The target was a UspA domain-containing protein from Alphaproteobacteria: MISTDEYKRKFLVVIDESKEADRAITFAANRVKRTGGTVVLLSVIDSQDFTQFLGVEEVMRAEAREEAERLLDTKRARIGQIGEGIRTETVIREGDLVSEIERLVAEDAGIAILVIAAAGGKEGPGPLVSSFATRAGQAALPVIVTIIPGTMTDEQIVAVT

The starting design was a 69-residue minibinder: SEEEELAEAARAVLDALDARLEENGRPKGPVLVLPVFDEPNGYIFVFGEDGIHIFDIDGREITEEEANQ

The site centred on a target strand running from Ile144 to Ile148, which paired with the binder's first strand. The binder's first helix lay across a basic patch of the target (Arg9, Arg31 and Arg34) and nearby nonpolar residues (Phe27, Ala159 and Val160). The binder loop following that helix reached the target loop around Ala112.

All structures and outcomes here were computed, and none was confirmed by experiment. Each variant was made from the best design so far, called the reference, and compared with it. Swaps always refer to the binder, and the contact partners named for a binder residue belong to the target.

The variant with Leu14Gln and Leu32Ala had higher predicted affinity than the starting design. On the helix, Gln14 kept leucine's contacts with target Phe27 and Arg31, while its amide added a hydrogen bond to the backbone of Val160. On the strand, the smaller Ala32 still touched Phe132 but no longer reached Val145. The new bond may have outweighed the lost packing, although neither swap was tested alone. This variant became the reference.

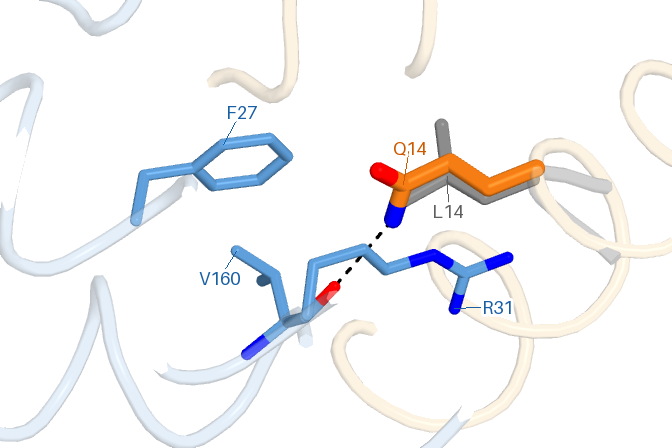
Leu14Gln beside target Phe27, Arg31 and Val160, with the old side chain gray, the new one orange and target residues blue. Only one of the repeated predictions is pictured each time, with dashes for its possible hydrogen bonds; the description keeps to bonds found in a majority of the models.

Applied to the reference, Ala7Leu and Ala10Arg were predicted to disfavor binding strongly. These helix alanines had rested against target Ala159 and Val160, respectively. The variant could not be placed reliably on the target, perhaps because a helix lying so close had little room for both larger side chains.

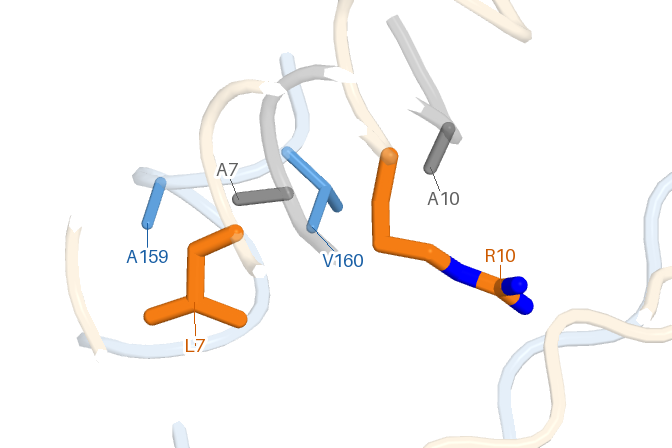
Ala7Leu and Ala10Arg with target Ala159 and Val160.

If Leu21Ile, Ala32Leu, Val36Asp and Asp38Ser were made together, the prediction indicated, binding would be greatly improved. The pose shifted, and the strands paired differently. The restored Leu32 made backbone hydrogen bonds with target Val145 and Ile147 and lay against Thr146, while binder Pro30 also bonded to Val145. In the following loop, Val36 and Asp38 had only grazed target Pro125; now Asp36 hydrogen-bonded to Thr151, which Ser38 brushed. On the helix, Ile21 kept contact with Ala112 and Ile144 but lost Ile113. The new pairing plausibly helped, though no single swap could be credited. All four were carried forward.

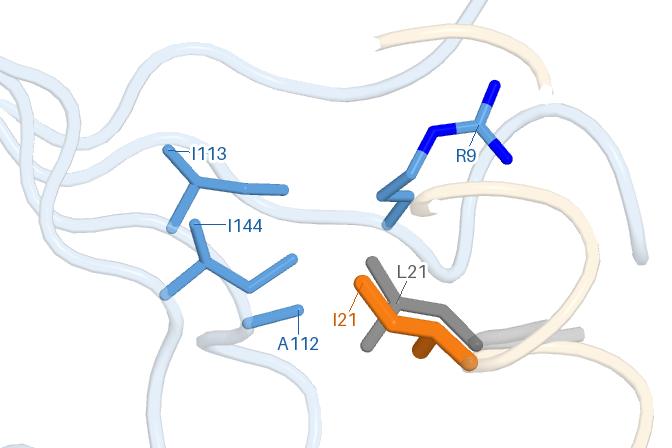
Leu21Ile among target Arg9, Ala112, Ile113 and Ile144.

The Arg26Tyr and Gly29Val variant had far lower predicted affinity than the reference. In the loop after the helix, Arg26 had hydrogen-bonded to the backbone of target Val105, Asp108, Ala109 and Ile111, and Gly29 to that of Leu141. No dependable pose emerged. Tyrosine cannot reproduce arginine's spread of hydrogen-bond donors, and valine restricts a backbone that glycine leaves flexible, so either could have contributed.

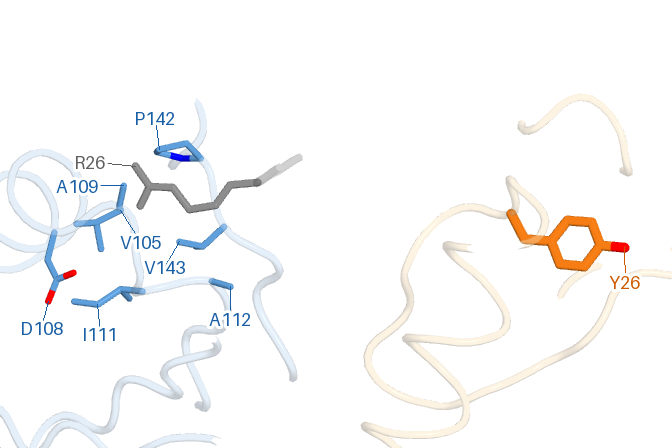
Arg26Tyr laid onto the reference pose, near target Val105, Asp108, Ala109 and Ile111.

Introducing Ala9Ile and Asp36Ala weighed heavily against binding in the prediction. Helix position 9 had no steady target contact before or after. Ala36 touched target Pro149, but its methyl group could not replace aspartate's hydrogen bond to Thr151. The strand also slipped toward its starting arrangement, with binder Pro30 losing Val145 and binder Val31 pairing with Val143. Asp36 may therefore have helped hold the newer alignment, though an indirect effect of Ile9 remained possible.

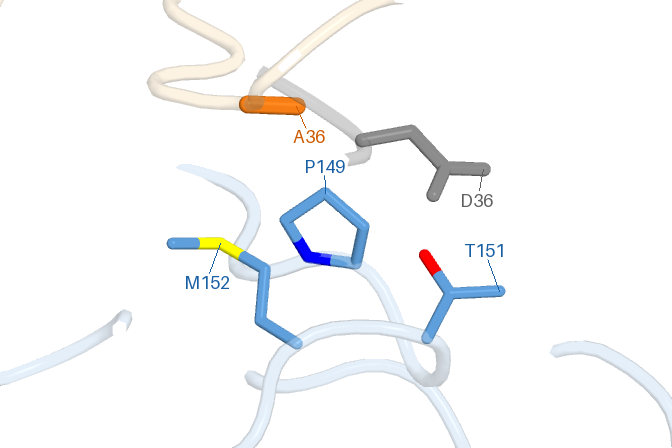
Asp36Ala with target Pro149, Thr151 and Met152.

With Asp15Glu and Val31Ser, binding was expected to be severely compromised. Helix residue Asp15 had formed a salt bridge with target Arg31, and strand residue Val31 had touched Ala133. The variant's placement was too uncertain to read contacts from. Glutamate kept the charge but may have carried it too far out, while serine removed nonpolar surface and a side chain well suited to strands.

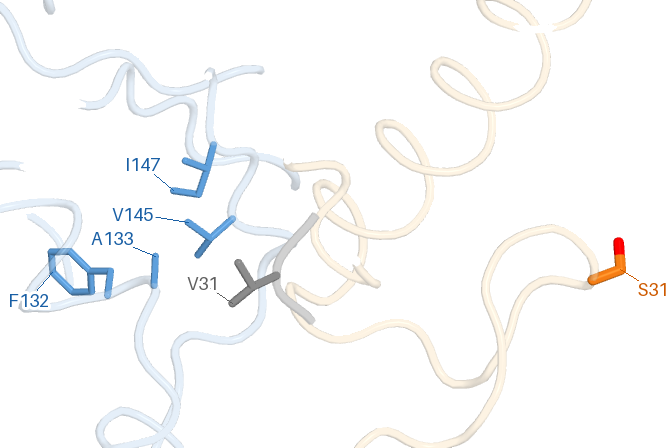
Val31Ser laid onto the reference pose, beside target Phe132, Ala133, Val145 and Ile147.

The variant combining Ala7Gln, Gln14Asp, Ile21Tyr and Pro35Trp had much lower computed affinity. In the reference, Ala7 had met target Ala159, Gln14 had bonded to the Val160 backbone, Ile21 had fitted against Ala112 and Ile144, and loop residue Pro35 had touched Val160. No convincing complex was obtained. Aspartate lacks glutamine's amide donor and the other swaps added bulk at existing contacts, leaving several possible causes.

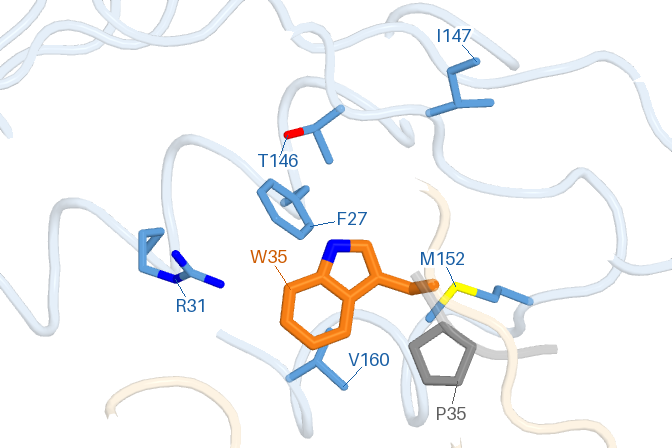
Pro35Trp near target Phe27, Thr146, Met152 and Val160.

On the same reference, Asp15Gln and Leu17Phe strongly disfavored modelled binding. These helix positions had supplied a salt bridge to target Arg31 and nonpolar contact with Ile144, respectively. Without a trustworthy pose, neutralizing the charge and crowding the target strand with a rigid ring were both only plausible explanations.

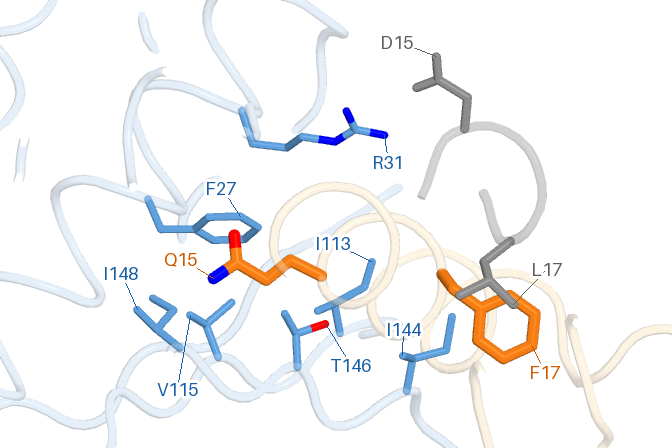
Asp15Gln and Leu17Phe laid onto the reference pose, with target Phe27, Arg31 and Ile144.

If Arg26Met and Leu34Met were made, binding would probably be compromised, according to the calculation. Met26 still lay against target Ala112 and Pro142, but its side chain could not donate arginine's hydrogen bonds. Just past the binder strand, Met34 kept leucine's contacts with Phe27, Thr146, Ile147 and Val160 and also reached Ile148 and Met152. The contacts thus pointed to position 26 as the likelier source of the loss.

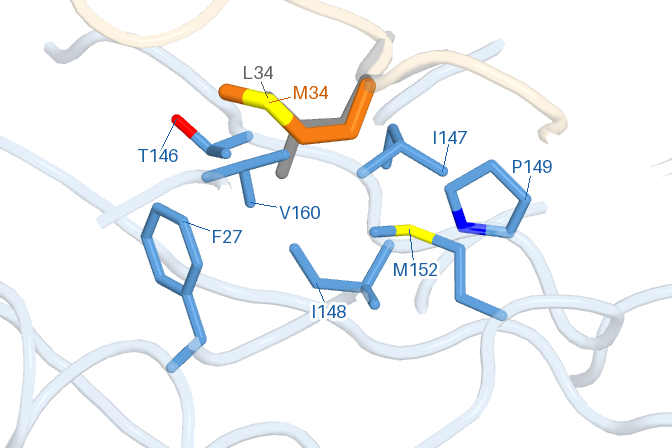
Leu34Met among target Phe27, Thr146, Ile148, Met152 and Val160.

The Glu5Arg and Pro30Thr variant had higher predicted affinity than the reference. Helix position 5 made no lasting target contact in either form, and Thr30 kept proline's packing against target Ile144 and backbone bond with Val145. The gains appeared elsewhere: binder Glu22 formed a salt bridge with Arg9, Ile21 touched that same arginine, and Leu34 reached Ile148. Threonine generally suits a strand better than proline, but the contacts at the swapped positions did not explain the result. Both swaps entered the reference.

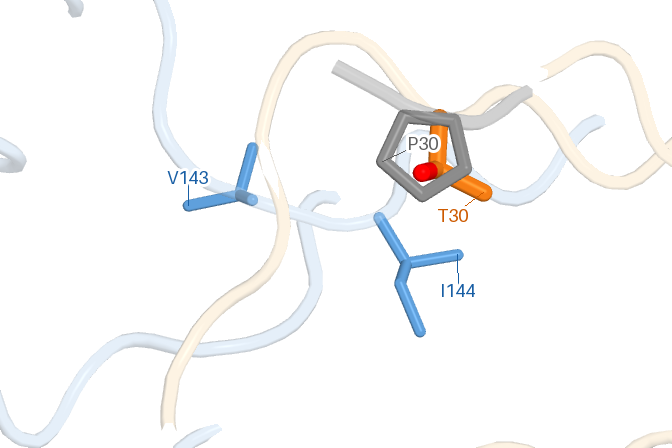
Pro30Thr beside target Val143 and Ile144.

Applied to this reference, Ala10Glu, Arg11Tyr, Ile21Trp and Gly29Gln were predicted to disfavor binding sharply. The pose moved, and Glu10 traded contact with target Val160 for a salt bridge with Arg31. Tyr11 lay against Thr35, giving up arginine's bond to the Ala159 backbone and its packing with Val160 and Thr161. Trp21 kept only Ala112, and Gln29 lost glycine's backbone bond with Leu141. The new salt bridge apparently could not offset such widespread disruption.

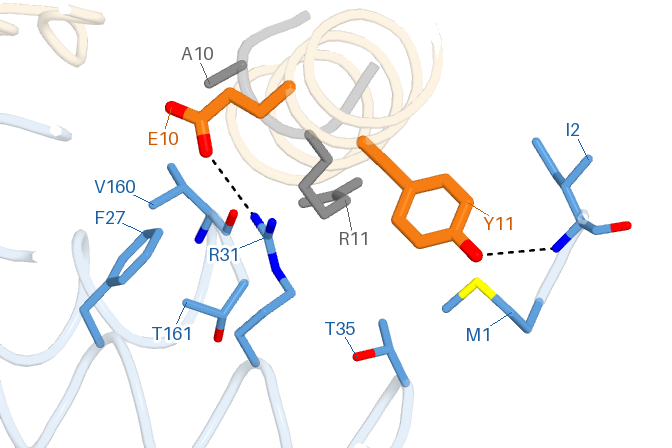
Arg11Tyr and Ala10Glu with target Arg31, Thr35, Val160 and Thr161.

With Ile21Leu and Glu39Asp, binding was expected to be essentially untouched. Leu21 still covered target Ala112 and Ile144, though not Arg9, and loop position 39 had no steady partner either way. Binder Asp18 lost its salt bridge to Arg9, while Pro27 and Thr30 gained contacts with target Val143. These changes may have balanced out, and the reference was retained.

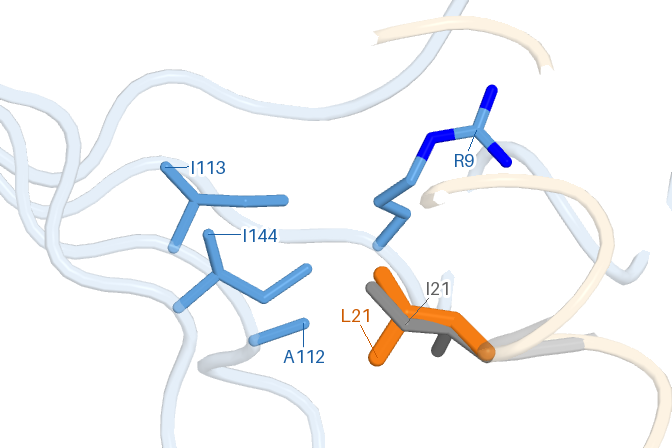
Ile21Leu with target Arg9, Ala112, Ile113 and Ile144.

Predicted affinity for the Ala7Met and Asp18Gln variant was far below that of the reference. On the helix, Asp18 had formed salt bridges with target Arg9 and Arg31; neutral Gln18 instead hydrogen-bonded to Arg31 and touched Ile113. Met7 exchanged alanine's contact with Ala159 for Met152, Gln156 and Val160, while binder Leu34 lost Ile148 and Pro35 lost Val160. Removing charge from beside the basic patch probably hurt, but methionine may also have disturbed the neighboring binder loop.

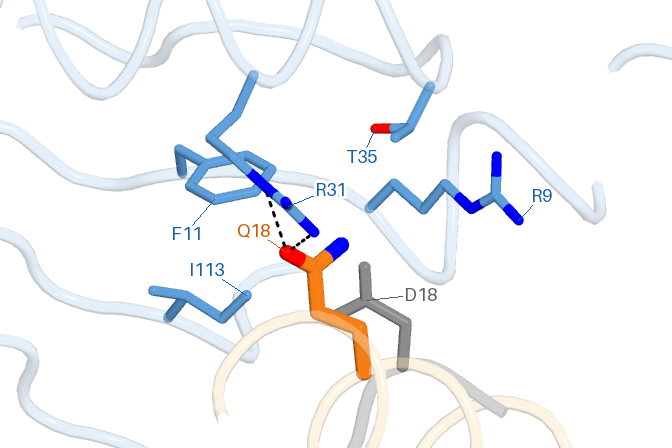
Asp18Gln near target Arg9, Arg31 and Ile113.

Added to the reference, Ile21Leu and Gly29Ser were roughly neutral for predicted binding. Leu21 preserved the contacts with target Arg9, Ala112 and Ile144 and added Ile113. Ser29 lost the backbone bond to Leu141 and only skimmed that loop, while binder Pro27 gained Val143. Leucine again seemed an adequate substitute, and a small residue other than glycine appeared tolerable at position 29. Neither swap was kept.

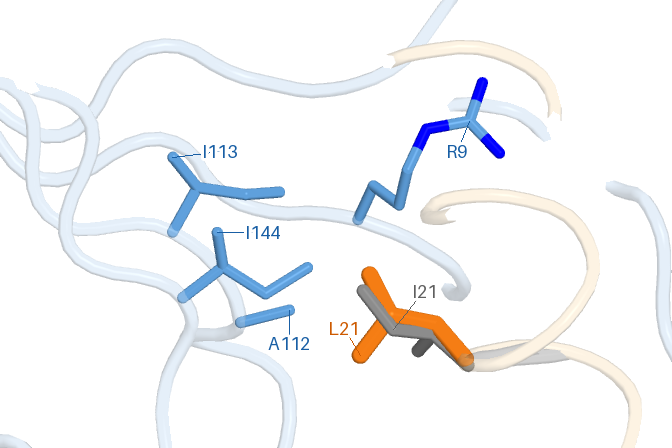
Ile21Leu against target Arg9, Ala112, Ile113 and Ile144.

If Arg26Tyr and Leu32Asp were made, the modelling suggested, binding would be badly compromised. Tyr26 touched target Ala112 and Pro142 but lost arginine's hydrogen bonds to the target backbone. Asp32 preserved the strand pairing and even added a hydrogen bond to Thr146, while binder Gln14 lost its bond to Val160. The missing arginine was again a suspect, as was the cost of stripping water from a charged group at the interface.

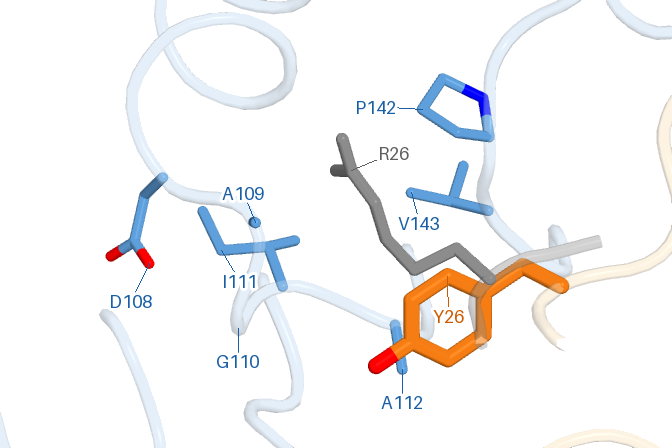
Arg26Tyr beside target Ala109, Ile111, Ala112 and Pro142.

The variant carrying Arg26Met and Phe37Leu had lower computed affinity. Loop residue Leu37 reached the same target residues as phenylalanine: Met152, Gln156 and Val160. Met26 once more offered packing, against Ala112, Pro142 and Val143, without hydrogen bonds. A similar decline in both Met26 variants strengthened the case for arginine, although that swap was never isolated.

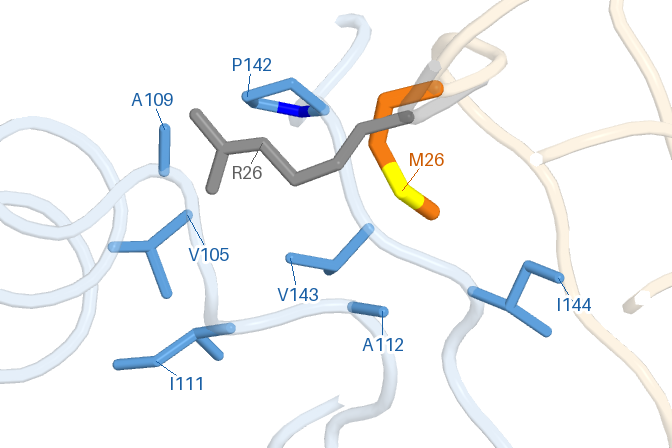
Arg26Met with target Val105, Ile111, Ala112, Pro142 and Val143.

Applied together, Leu17Glu, Glu22Lys, Arg26Asp and Leu34Lys were predicted to disfavor binding greatly, and no credible bound arrangement was found. Judging from the reference, charges replaced the leucines that had covered target Ile144 and the surface around Phe27 and Val160. Lys22 would have faced the like charge of Arg9, and Asp26 could not donate hydrogen bonds to the target's backbone carbonyls. Any of these might have been damaging.

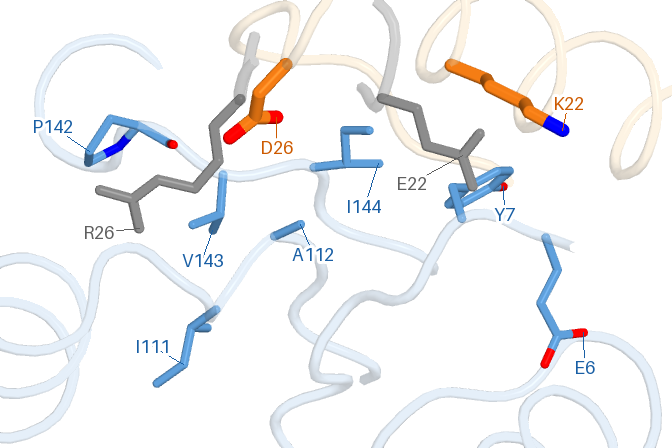
Arg26Asp and Glu22Lys near target Tyr7, Ile111, Ala112 and Pro142.

The best design overall was the variant that introduced Glu5Arg and Pro30Thr: SEEERLAEAARAVQDALDARIEENGRPKGTVLVLPDFSEPNGYIFVFGEDGIHIFDIDGREITEEEANQ

It also carried Leu14Gln, Leu21Ile, Val36Asp and Asp38Ser. Its predicted binding was far better than that of the start, and its interface was modelled with confidence.

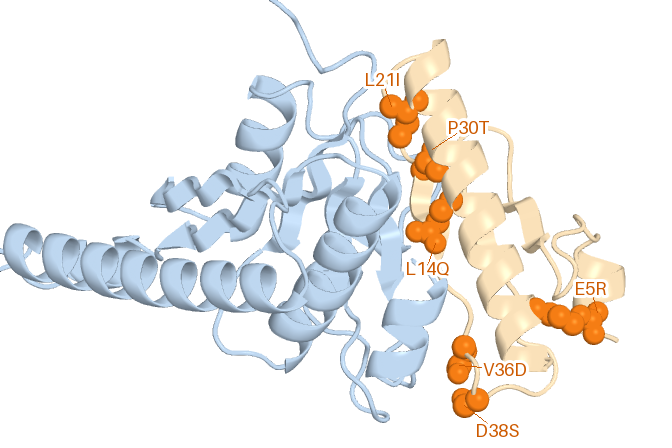
The final complex, with the target pale blue, the binder pale orange and side chains that differ from the start as orange spheres.

Against this target, the predictions favored a binder strand paired with target Val145 and Ile147 through Thr30 and Leu32, followed by nonpolar residues at 34 and 37 and an aspartate at 36 to bond with target Thr151. On the binder helix, they favored small residues at 7 and 10, hydrogen-bond donors at 11 and 14, and acids at 15, 18 and 22 facing the target's arginines. Aliphatic side chains suited 17 and 21, with leucine and isoleucine about equal at 21. In the connecting loop, they favored a small residue at 29 and arginine at 26 to engage the target backbone. Because swaps always came in groups, these preferences remained inferences. The changes to avoid, by the same predictions, were replacing binder Arg26, neutralizing the acids facing the basic patch, adding bulk where the helix lay close to the target, and putting charges in place of the interface leucines.